Client: What are the two sequences?

Consultant: The target is protein N-terminal glutamine amidohydrolase from Clupeocephala, possibly a single domain of it: MYEEGISPEFTAITPPRADCVYTSCYCEENVWKLCEHIQSQGTCSLDEVYAVFISNENKSIPIWRQKSSRGSEPVIWDYHVVLLHFNPQAQSFVYDLDTTLPFPCPADVYSREAFRSDGVLKPEFRRQVRDVGVFVFV

The starting binder is a nanobody: QVQLQESGGGLVQAGGSLRLSCAASGYTVSKNPSGWYRQAPGKEREFVAAIFRSGFTFYADSVKGRFTISRDNAKNTVYLQMNSLKPEDTAVYYCAALSLDPIITLYWGQGTQVTVSS

Folding the sequences together gives this model.
């Protein structure tokens, strides 16, 4: 559900999903390859983007709305990495190369539809999230 | 557990070259991302270069074309070849390791000083 009223200057900062470099099971590398594109094309400042690492101690994190899902079931990843773009207009978009949701996806839609609440998950499946700036590992 | 030891820093004239090394223990460089960061006096630590499991590399714009990150898996060591050095490259250079197992954890070395004189 992409909202009308987004600035005419706002555009996706990556190529269309089908054109992105993708290697299965190399989530962090795929995200940094998106950053390489952004860097080379200047589509935004890399200070506006973050690699978001989703993991837990059990290497068992569920994410819904994934291309490899069976029906409505989540995919259980050992970890997952997506790109978060936070633009100057305070809008947030998630770029997940493995999602069936839009690319980019509004962050609130991604959180609700793909990530979902830990509250109904058994403890071993609860996710830990770390936002890592492309230029700053803090 | 994880220990990172940088070496190869020093004083060099502008236009010169240095090669930094980062010997790792408790951490396998062929299986995890590694990188280099630097910090000049009075400035925030900034990203320089990263190398990933497949051998993919990524560089900050300020060093692209001049610096090359590499690794030797047999020696469990990451390198930074720095060419065409400029006074603005003067900083403490830190090796960084991003462990993916089981929780994302970032480890730092102690740093090695690089000073580029004009």
């Amino acid at each position: 559900m992409y909202e009308e009223g987004i600035s005419p200057e706002f555009t996706a900062i990556t190529p269309p999903r089908a054109d992105c470099v993708y290697t299965s099971c190399y989530c962090e590398e795929n995200v940094w390859k998106l950053c390489e594109h952004i860097q080379s094309q200047g589509t935004c400042s890399l200070d506006e983007v973050y690699a978001v690492f989703i993991s837990n101690e059990n290497k068992s994190i569920p994410i819904w709305r994934q291309k490899s899902s069976r029906g409505s079931e989540p995919v259980i990843w050992d970890y997952h990495v997506v790109l978060l773009h936070f633009n100057p207009q305070a809008q947030s978009f998630v770029y997940d190369l493995d999602t069936t949701l839009p690319f980019p996806c509004p962050a609130d839609v991604y959180s609700r539809e793909a990530f979902r609440s830990d509250g109904v998950l058994k403890p071993e499946f609860r996710r830990q999230v770390r936002d890592v700036g492309v230029f700053v590992f803090v | 557990q994880v220990q990172l030891q940088e070496s190869g820093g020093g004083l060099v004239q502008a236009g010169g070259s240095l090669r930094l090394s980062c010997a790792a223990s408790g951490y396998t460089v062929s299986k995890n991302p590694s990188g280099w960061y630097r910090q000049a006096p009075g400035k925030e630590r900034e990203f320089v270069a990263a190398i990933f499991r497949s051998g993919f590399t990524f560089y900050a714009d300020s060093v692209k074309g001049r610096f090359t990150i590499s690794r030797d898996n047999a020696k469990n060591t990451v390198y930074l070849q720095m060419n065409s050095l400029k006074p603005e490259d003067t900083a403490v250079y830190y090796c960084a390791a991003l462990s993916l197992d089981p929780i994302i954890t970032l480890y730092w070395g102690q740093g090695t000083q690089v000073t580029v004189s004009s």

Client: Where does the nanobody sit?

Consultant: Its CDR2 lies against a helical stretch of the target that includes Glu28, Glu29, Trp32 and Gln39. CDR3 reaches the target's Phe53, the loop around Glu57, and Arg130, while the framework meets the target's Phe135 and Phe137. Numbering runs sequentially along each chain, with no antibody scheme. All structures and binding effects here, however plausible, are computed rather than measured.

Client: The first round changes the binder's Pro102 to Gln, in CDR3. What happens?

Consultant: Predicted affinity increases, and Gln102 enters the baseline, the best design so far. Proline only grazes the target's Asn56 and Glu57, whereas glutamine rests against Glu57 and hydrogen-bonds to its backbone. Nearby, the binder's Ile103 reaches the target's Gln128, and Ile104 gains a backbone hydrogen bond to the target's Ser55, although the binder's Asp61 loses its bond to Gln39. A polar, less constrained residue probably suits this loop.

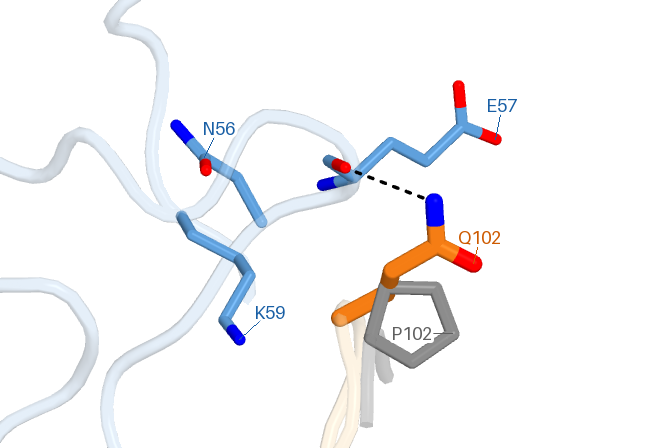
Pro102 to Gln beside the target's Asn56, Glu57 and Lys59, with the old side chain gray, the new one orange and target residues blue. Each close-up shows one of several predicted models, with close polar atoms joined by dashes; some don't hold up in repeat predictions, and the text doesn't count them.

Client: What about Phe52 to Met, in CDR2?

Consultant: That is strongly disfavored by the calculation. Phenylalanine lies against the target's Glu28, Glu29 and Trp32, but with methionine the nanobody cannot be placed reliably, so there are no new contacts to inspect. A flexible chain may be a poor replacement for a flat ring fitted against this helix.

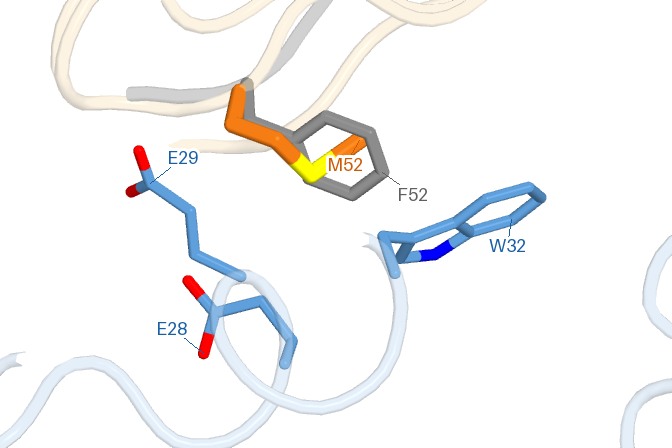
Phe52 to Met, with the target's Glu28, Glu29 and Trp32.

Client: And Ser54 to Leu, in the same loop?

Consultant: It brings a large predicted loss. Serine touches the target's Tyr26 and hydrogen-bonds to Glu29 through both its backbone and its hydroxyl. The leucine variant has no dependable modelled position, but I would infer that a bulky, nonpolar group sits badly beside a carboxylate to which it can donate no hydrogen bond.

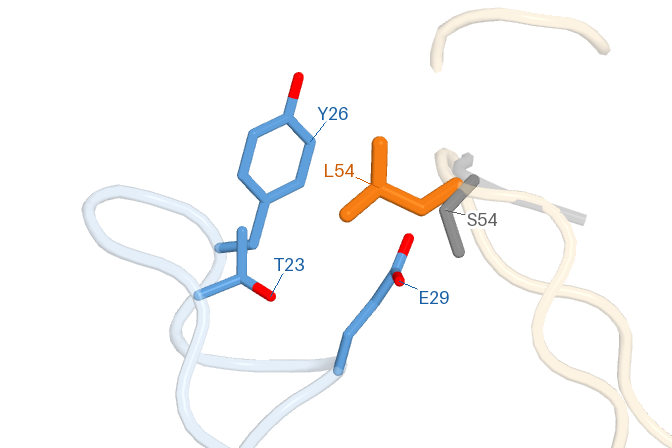
Ser54 to Leu, with the target's Thr23, Tyr26 and Glu29.

Client: How does Ile104 to Met, in CDR3, compare?

Consultant: It scores below the baseline, so isoleucine stays. Methionine still touches the target's Phe53 and Tyr79, but trades the Ser55 contact and backbone hydrogen bond for similar ones with Arg130. The binder's Gln102 also loses its hold on Glu57, while Asp61 regains its bond to Gln39. Isoleucine's branched shape may hold the loop in a better position.

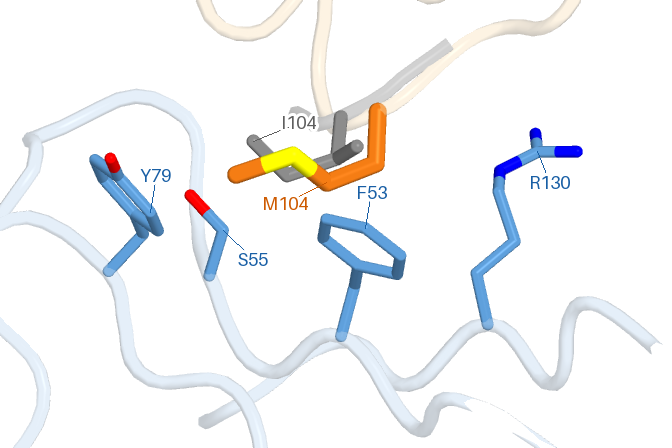
Ile104 to Met among the target's Phe53, Ser55, Tyr79 and Arg130.

Client: What does Gln102 to His do?

Consultant: Predicted affinity is essentially unchanged, and glutamine is kept. Histidine preserves the hydrogen bond to the backbone of the target's Glu57 and adds contact with Lys59, while the binder's Leu106 slips off the target's Phe137. The two polar side chains appear to do much the same job.

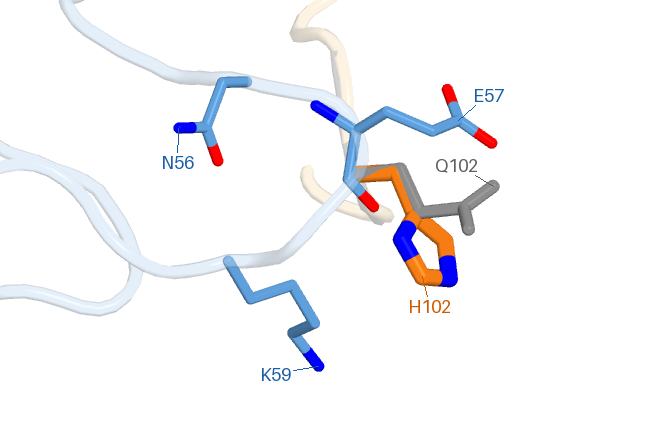
Gln102 to His, with the target's Asn56, Glu57 and Lys59.

Client: What comes of Thr105 to Asp, further along CDR3?

Consultant: The substitution is computed to be favorable, and it joins the baseline. Threonine has no stable contact with the target, whereas aspartate forms a salt bridge with the target's Arg130. The likely benefit is that a previously idle position now offers a negative charge to a nearby positive one.

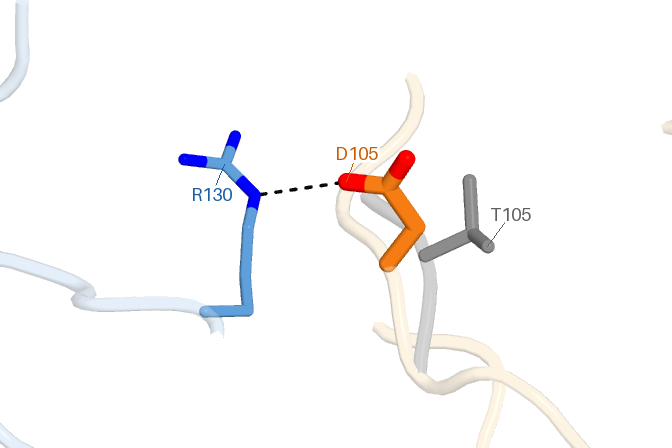
Thr105 to Asp, with the target's Arg130.

Client: How does Phe58 to Tyr, in CDR2, fare?

Consultant: It scores far below the baseline. Phenylalanine nestles among the target's Trp32, Cys35, Glu36, Gln39, Val134 and Phe135, and the tyrosine variant yields no trustworthy arrangement of the complex. Only a hydroxyl is added, which suggests that this pocket lacks either the room or a bonding partner for it.

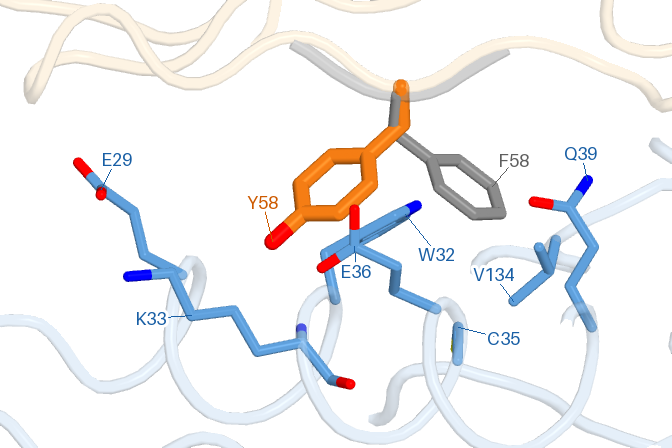
Phe58 to Tyr, with the variant laid onto the earlier design's pose, near the target's Trp32, Cys35, Glu36, Gln39 and Val134.

Client: And Gln102 to Ser?

Consultant: There is no clear predicted gain or loss, so glutamine remains. Serine touches the target's Glu57 and Lys59 but lacks the hydrogen bonds that Gln102 makes to Ser55 and Glu57 in this baseline. The binder's Tyr37 also loses contact with the target's Phe137. Those hydrogen bonds therefore seem dispensable, and polar character may matter more here than any particular bond.

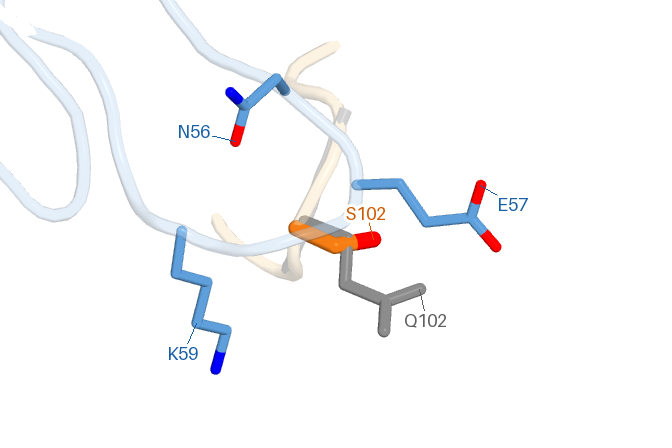
Gln102 to Ser, with the target's Asn56, Glu57 and Lys59.

Client: What is the result of Phe56 to Trp, in CDR2?

Consultant: A large predicted gain, and Trp56 is carried forward. Phenylalanine touches the target's Trp32, Lys33 and Glu36; tryptophan keeps Trp32 and Lys33 and exchanges Glu36 for Glu29. The framework engages further too: the binder's Tyr37 hydrogen-bonds to the backbone of the target's Val134, Glu44 meets Val136, and Arg45 pairs backbone to backbone with Phe137. Hydrogen bonds from the binder's Arg53 backbone to Glu29 and from Lys64 to Gln39 disappear. The broader ring plausibly covers the helix better and shifts how the whole nanobody sits.

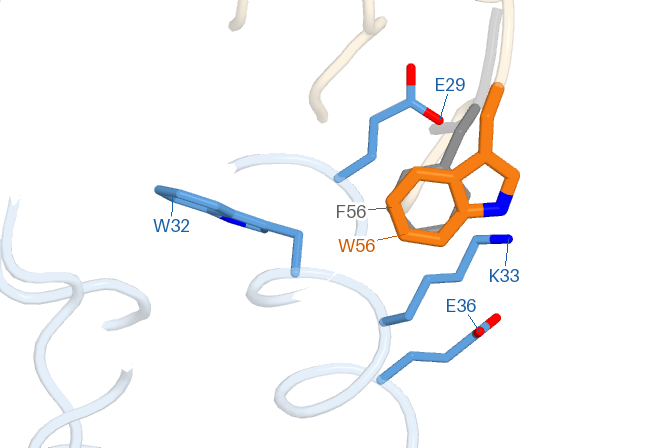
Phe56 to Trp, with the target's Glu29, Trp32, Lys33 and Glu36.

Client: Where does Ile104 to Pro leave the design?

Consultant: Predicted affinity decreases sharply. Proline still touches the target's Phe53 and Ser55, but loses Tyr79 and the backbone hydrogen bond to Ser55. The binder's Leu100 picks up Phe53, yet its Tyr37 and Leu106 both leave the target's Phe137, and Arg53 leaves Tyr26. Proline restricts the backbone and has no amide hydrogen to donate. Since methionine also loses the Ser55 bond, that link may be part of isoleucine's advantage.

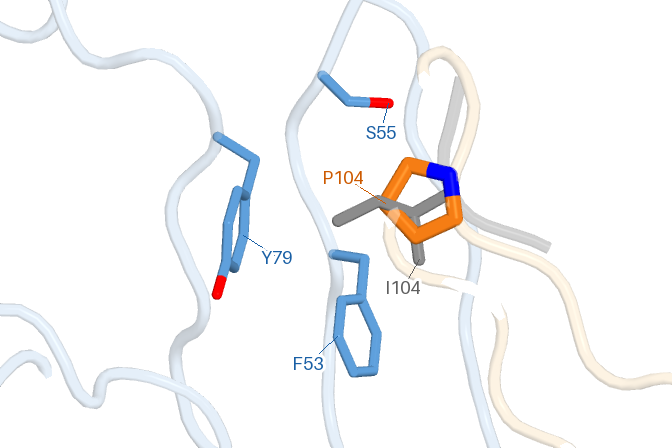
Ile104 to Pro, with the target's Phe53, Ser55 and Tyr79.

Client: What about Leu100 to Phe, also in CDR3?

Consultant: It is computed to be strongly unfavorable. Leucine touches the target's Glu28 and Tyr79, and phenylalanine keeps both while adding Phe53, so the local contacts do not explain the result. Elsewhere, the binder's Tyr37 loses the target's Val134 and Phe137, and Arg53 loses Tyr26. Accommodating the larger ring may displace the rest of the interface.

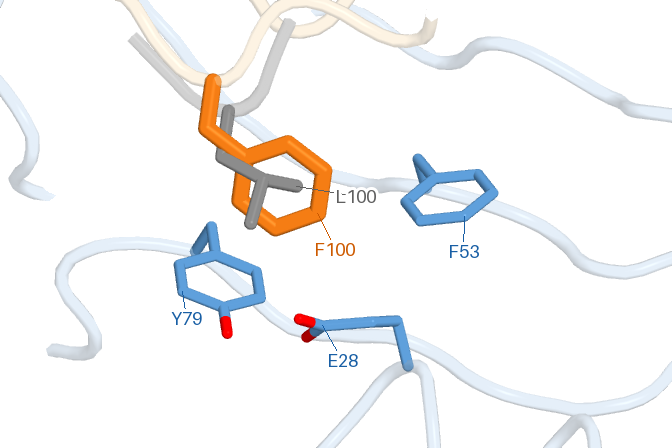
Leu100 to Phe, with the target's Glu28, Phe53 and Tyr79.

Client: How does Phe58 to Leu turn out?

Consultant: The calculation disfavors it heavily. Leucine retains the target's Trp32, Glu36 and Phe135 but no longer reaches Cys35 or Gln39. The binder's Tyr37, Glu44 and Phe52 lose their contacts with the target's Val134, Val136 and Glu28, respectively. Backbone hydrogen bonds from Arg53 to Glu29 and from Gln102 to Ser55 return without making up the difference. Leucine is hydrophobic, but apparently too small to fill the pocket.

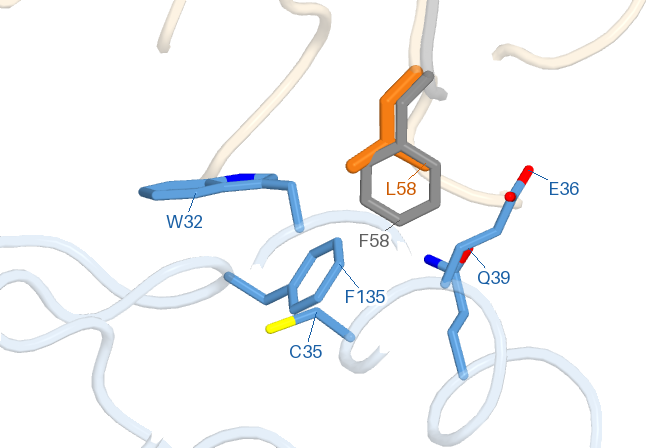
Phe58 to Leu, with the target's Trp32, Cys35, Glu36, Gln39 and Phe135.

Client: And Phe58 to Asn?

Consultant: The predicted loss is large, and the model settles on no credible complex. A short polar amide replaces the ring that lies against the target's Trp32, Cys35 and Phe135. Taken with tyrosine and leucine, this suggests that the pocket selects for both phenylalanine's shape and its nonpolar surface.

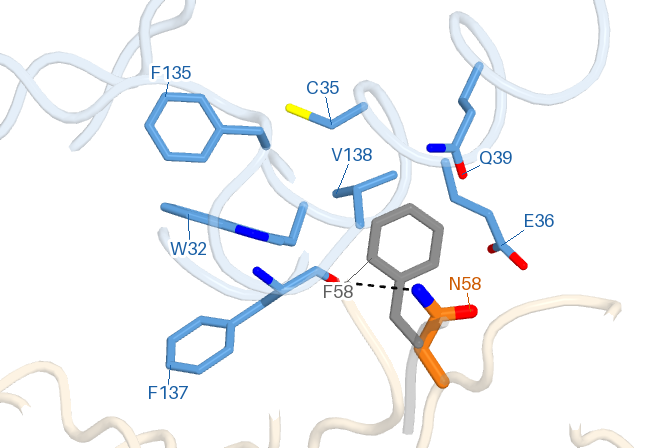
Phe58 to Asn, with target residues including Trp32, Cys35, Glu36, Gln39 and Phe135.

Client: What happens with Ser54 to Glu?

Consultant: Predicted affinity decreases steeply. Glutamate touches and hydrogen-bonds to the target's Tyr26, but gives up serine's bonds to Glu29, and the binder's Tyr37 loses its bond to the target's Val134. Repulsion from Glu29 may contribute, though uncharged leucine also fares badly. The shared explanation is probably that this spot needs a small hydrogen-bond donor.

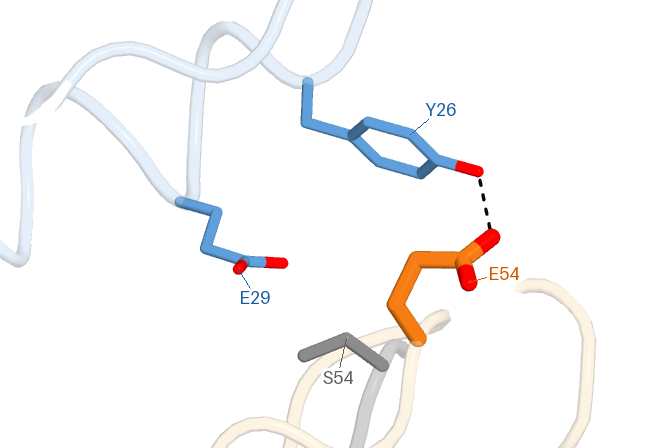
Ser54 to Glu, with the target's Tyr26 and Glu29.

Client: What does the calculation make of Phe52 to Tyr?

Consultant: It scores well below the baseline, by a wide margin, and the nanobody's placement becomes uncertain. The ring that meets the target's Glu28, Glu29 and Trp32 is preserved, so the added hydroxyl presumably crowds the site or is buried without a partner. With methionine also disfavored, the fit appears specific to phenylalanine.

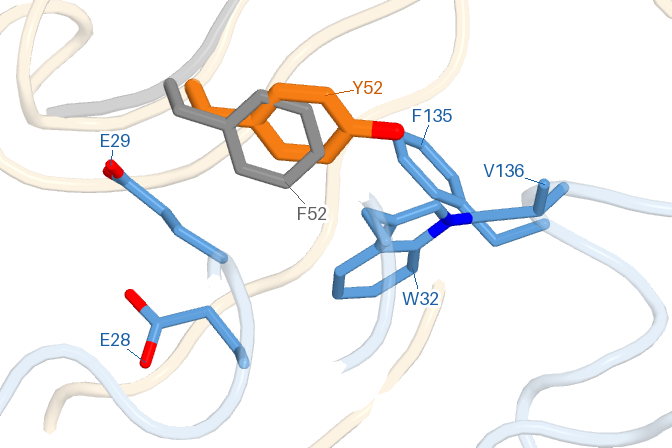
Phe52 to Tyr, with the target's Glu28, Glu29, Trp32, Phe135 and Val136.

Client: How about Gln102 to Val?

Consultant: That is computed to be highly unfavorable. Valine touches the target's Glu57 without hydrogen-bonding to it. The binder's Ile103 loses the target's Gln128, and Tyr37 and Arg45 lose their bonds to Val134 and Phe137. Serine, on an earlier baseline, does without the Glu57 bond at little cost, so valine's nonpolar, branched side chain is the likelier problem.

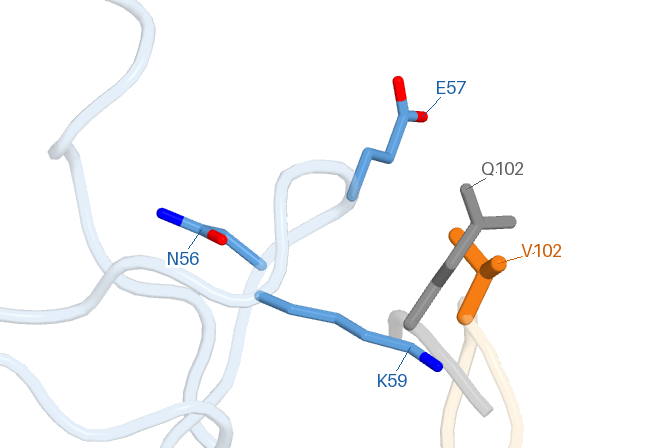
Gln102 to Val, with the target's Asn56, Glu57 and Lys59.

Client: And Arg53 to Tyr, in CDR2?

Consultant: The result is a large predicted loss. Arginine forms a salt bridge with the target's Glu28, hydrogen-bonds to Tyr79 and the backbone of Cys25, and touches Tyr26. Tyrosine keeps only the Tyr26 contact. The binder's Lys64 regains its bond to Gln39, but the framework links to the target's Val134, Val136 and the Phe137 backbone vanish. A neutral ring seems unable to replace arginine's charge and its spread of hydrogen-bond donors.

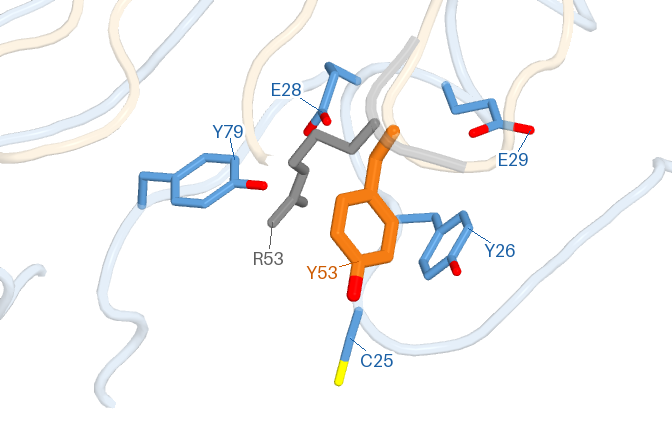
Arg53 to Tyr, with the target's Cys25, Tyr26, Glu28, Glu29 and Tyr79.

Client: Which design comes out best overall?

Consultant: The one combining Pro102 to Gln, Thr105 to Asp and Phe56 to Trp. It scores far above the starting nanobody, and its interface is modelled with confidence.

Its sequence is: QVQLQESGGGLVQAGGSLRLSCAASGYTVSKNPSGWYRQAPGKEREFVAAIFRSGWTFYADSVKGRFTISRDNAKNTVYLQMNSLKPEDTAVYYCAALSLDQIIDLYWGQGTQVTVSS

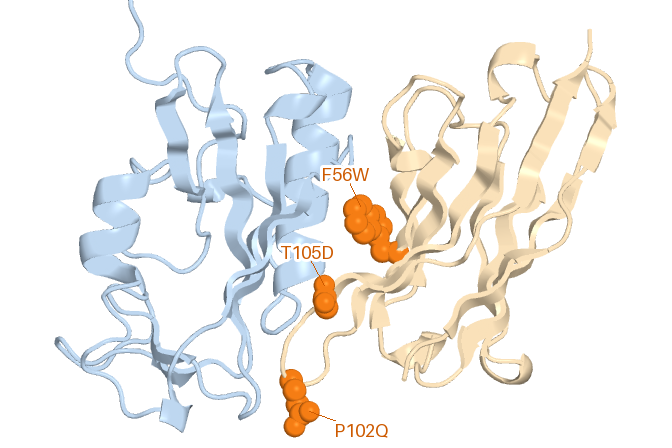
The whole final complex, with the target pale blue, the binder pale orange and the side chains that differ from the start as orange spheres.

Client: So what does this target want from a binder?

Consultant: In CDR2, the predictions favor aromatic rings fitted around the target's Trp32: phenylalanine at binder positions 52 and 58, and the broader tryptophan at 56. Alongside them, they favor Arg53 and a small Ser54 to engage the target's acidic Glu28 and Glu29.

In CDR3, they favor Leu100 and Ile104 against the target's Tyr79, a polar residue at 102 beside Glu57, and Asp105 opposite Arg130. The framework adds modelled contacts along the target's Val134 to Phe137, and these often weaken when a loop substitution is disfavored.

The predictions argue against adding a hydroxyl to Phe52 or Phe58 or removing their rings, enlarging Ser54 or Leu100, replacing Arg53 with a neutral ring, and using proline or valine at 102 or methionine or proline at 104. An extra local contact is a poor trade when the rest of the modelled interface loosens.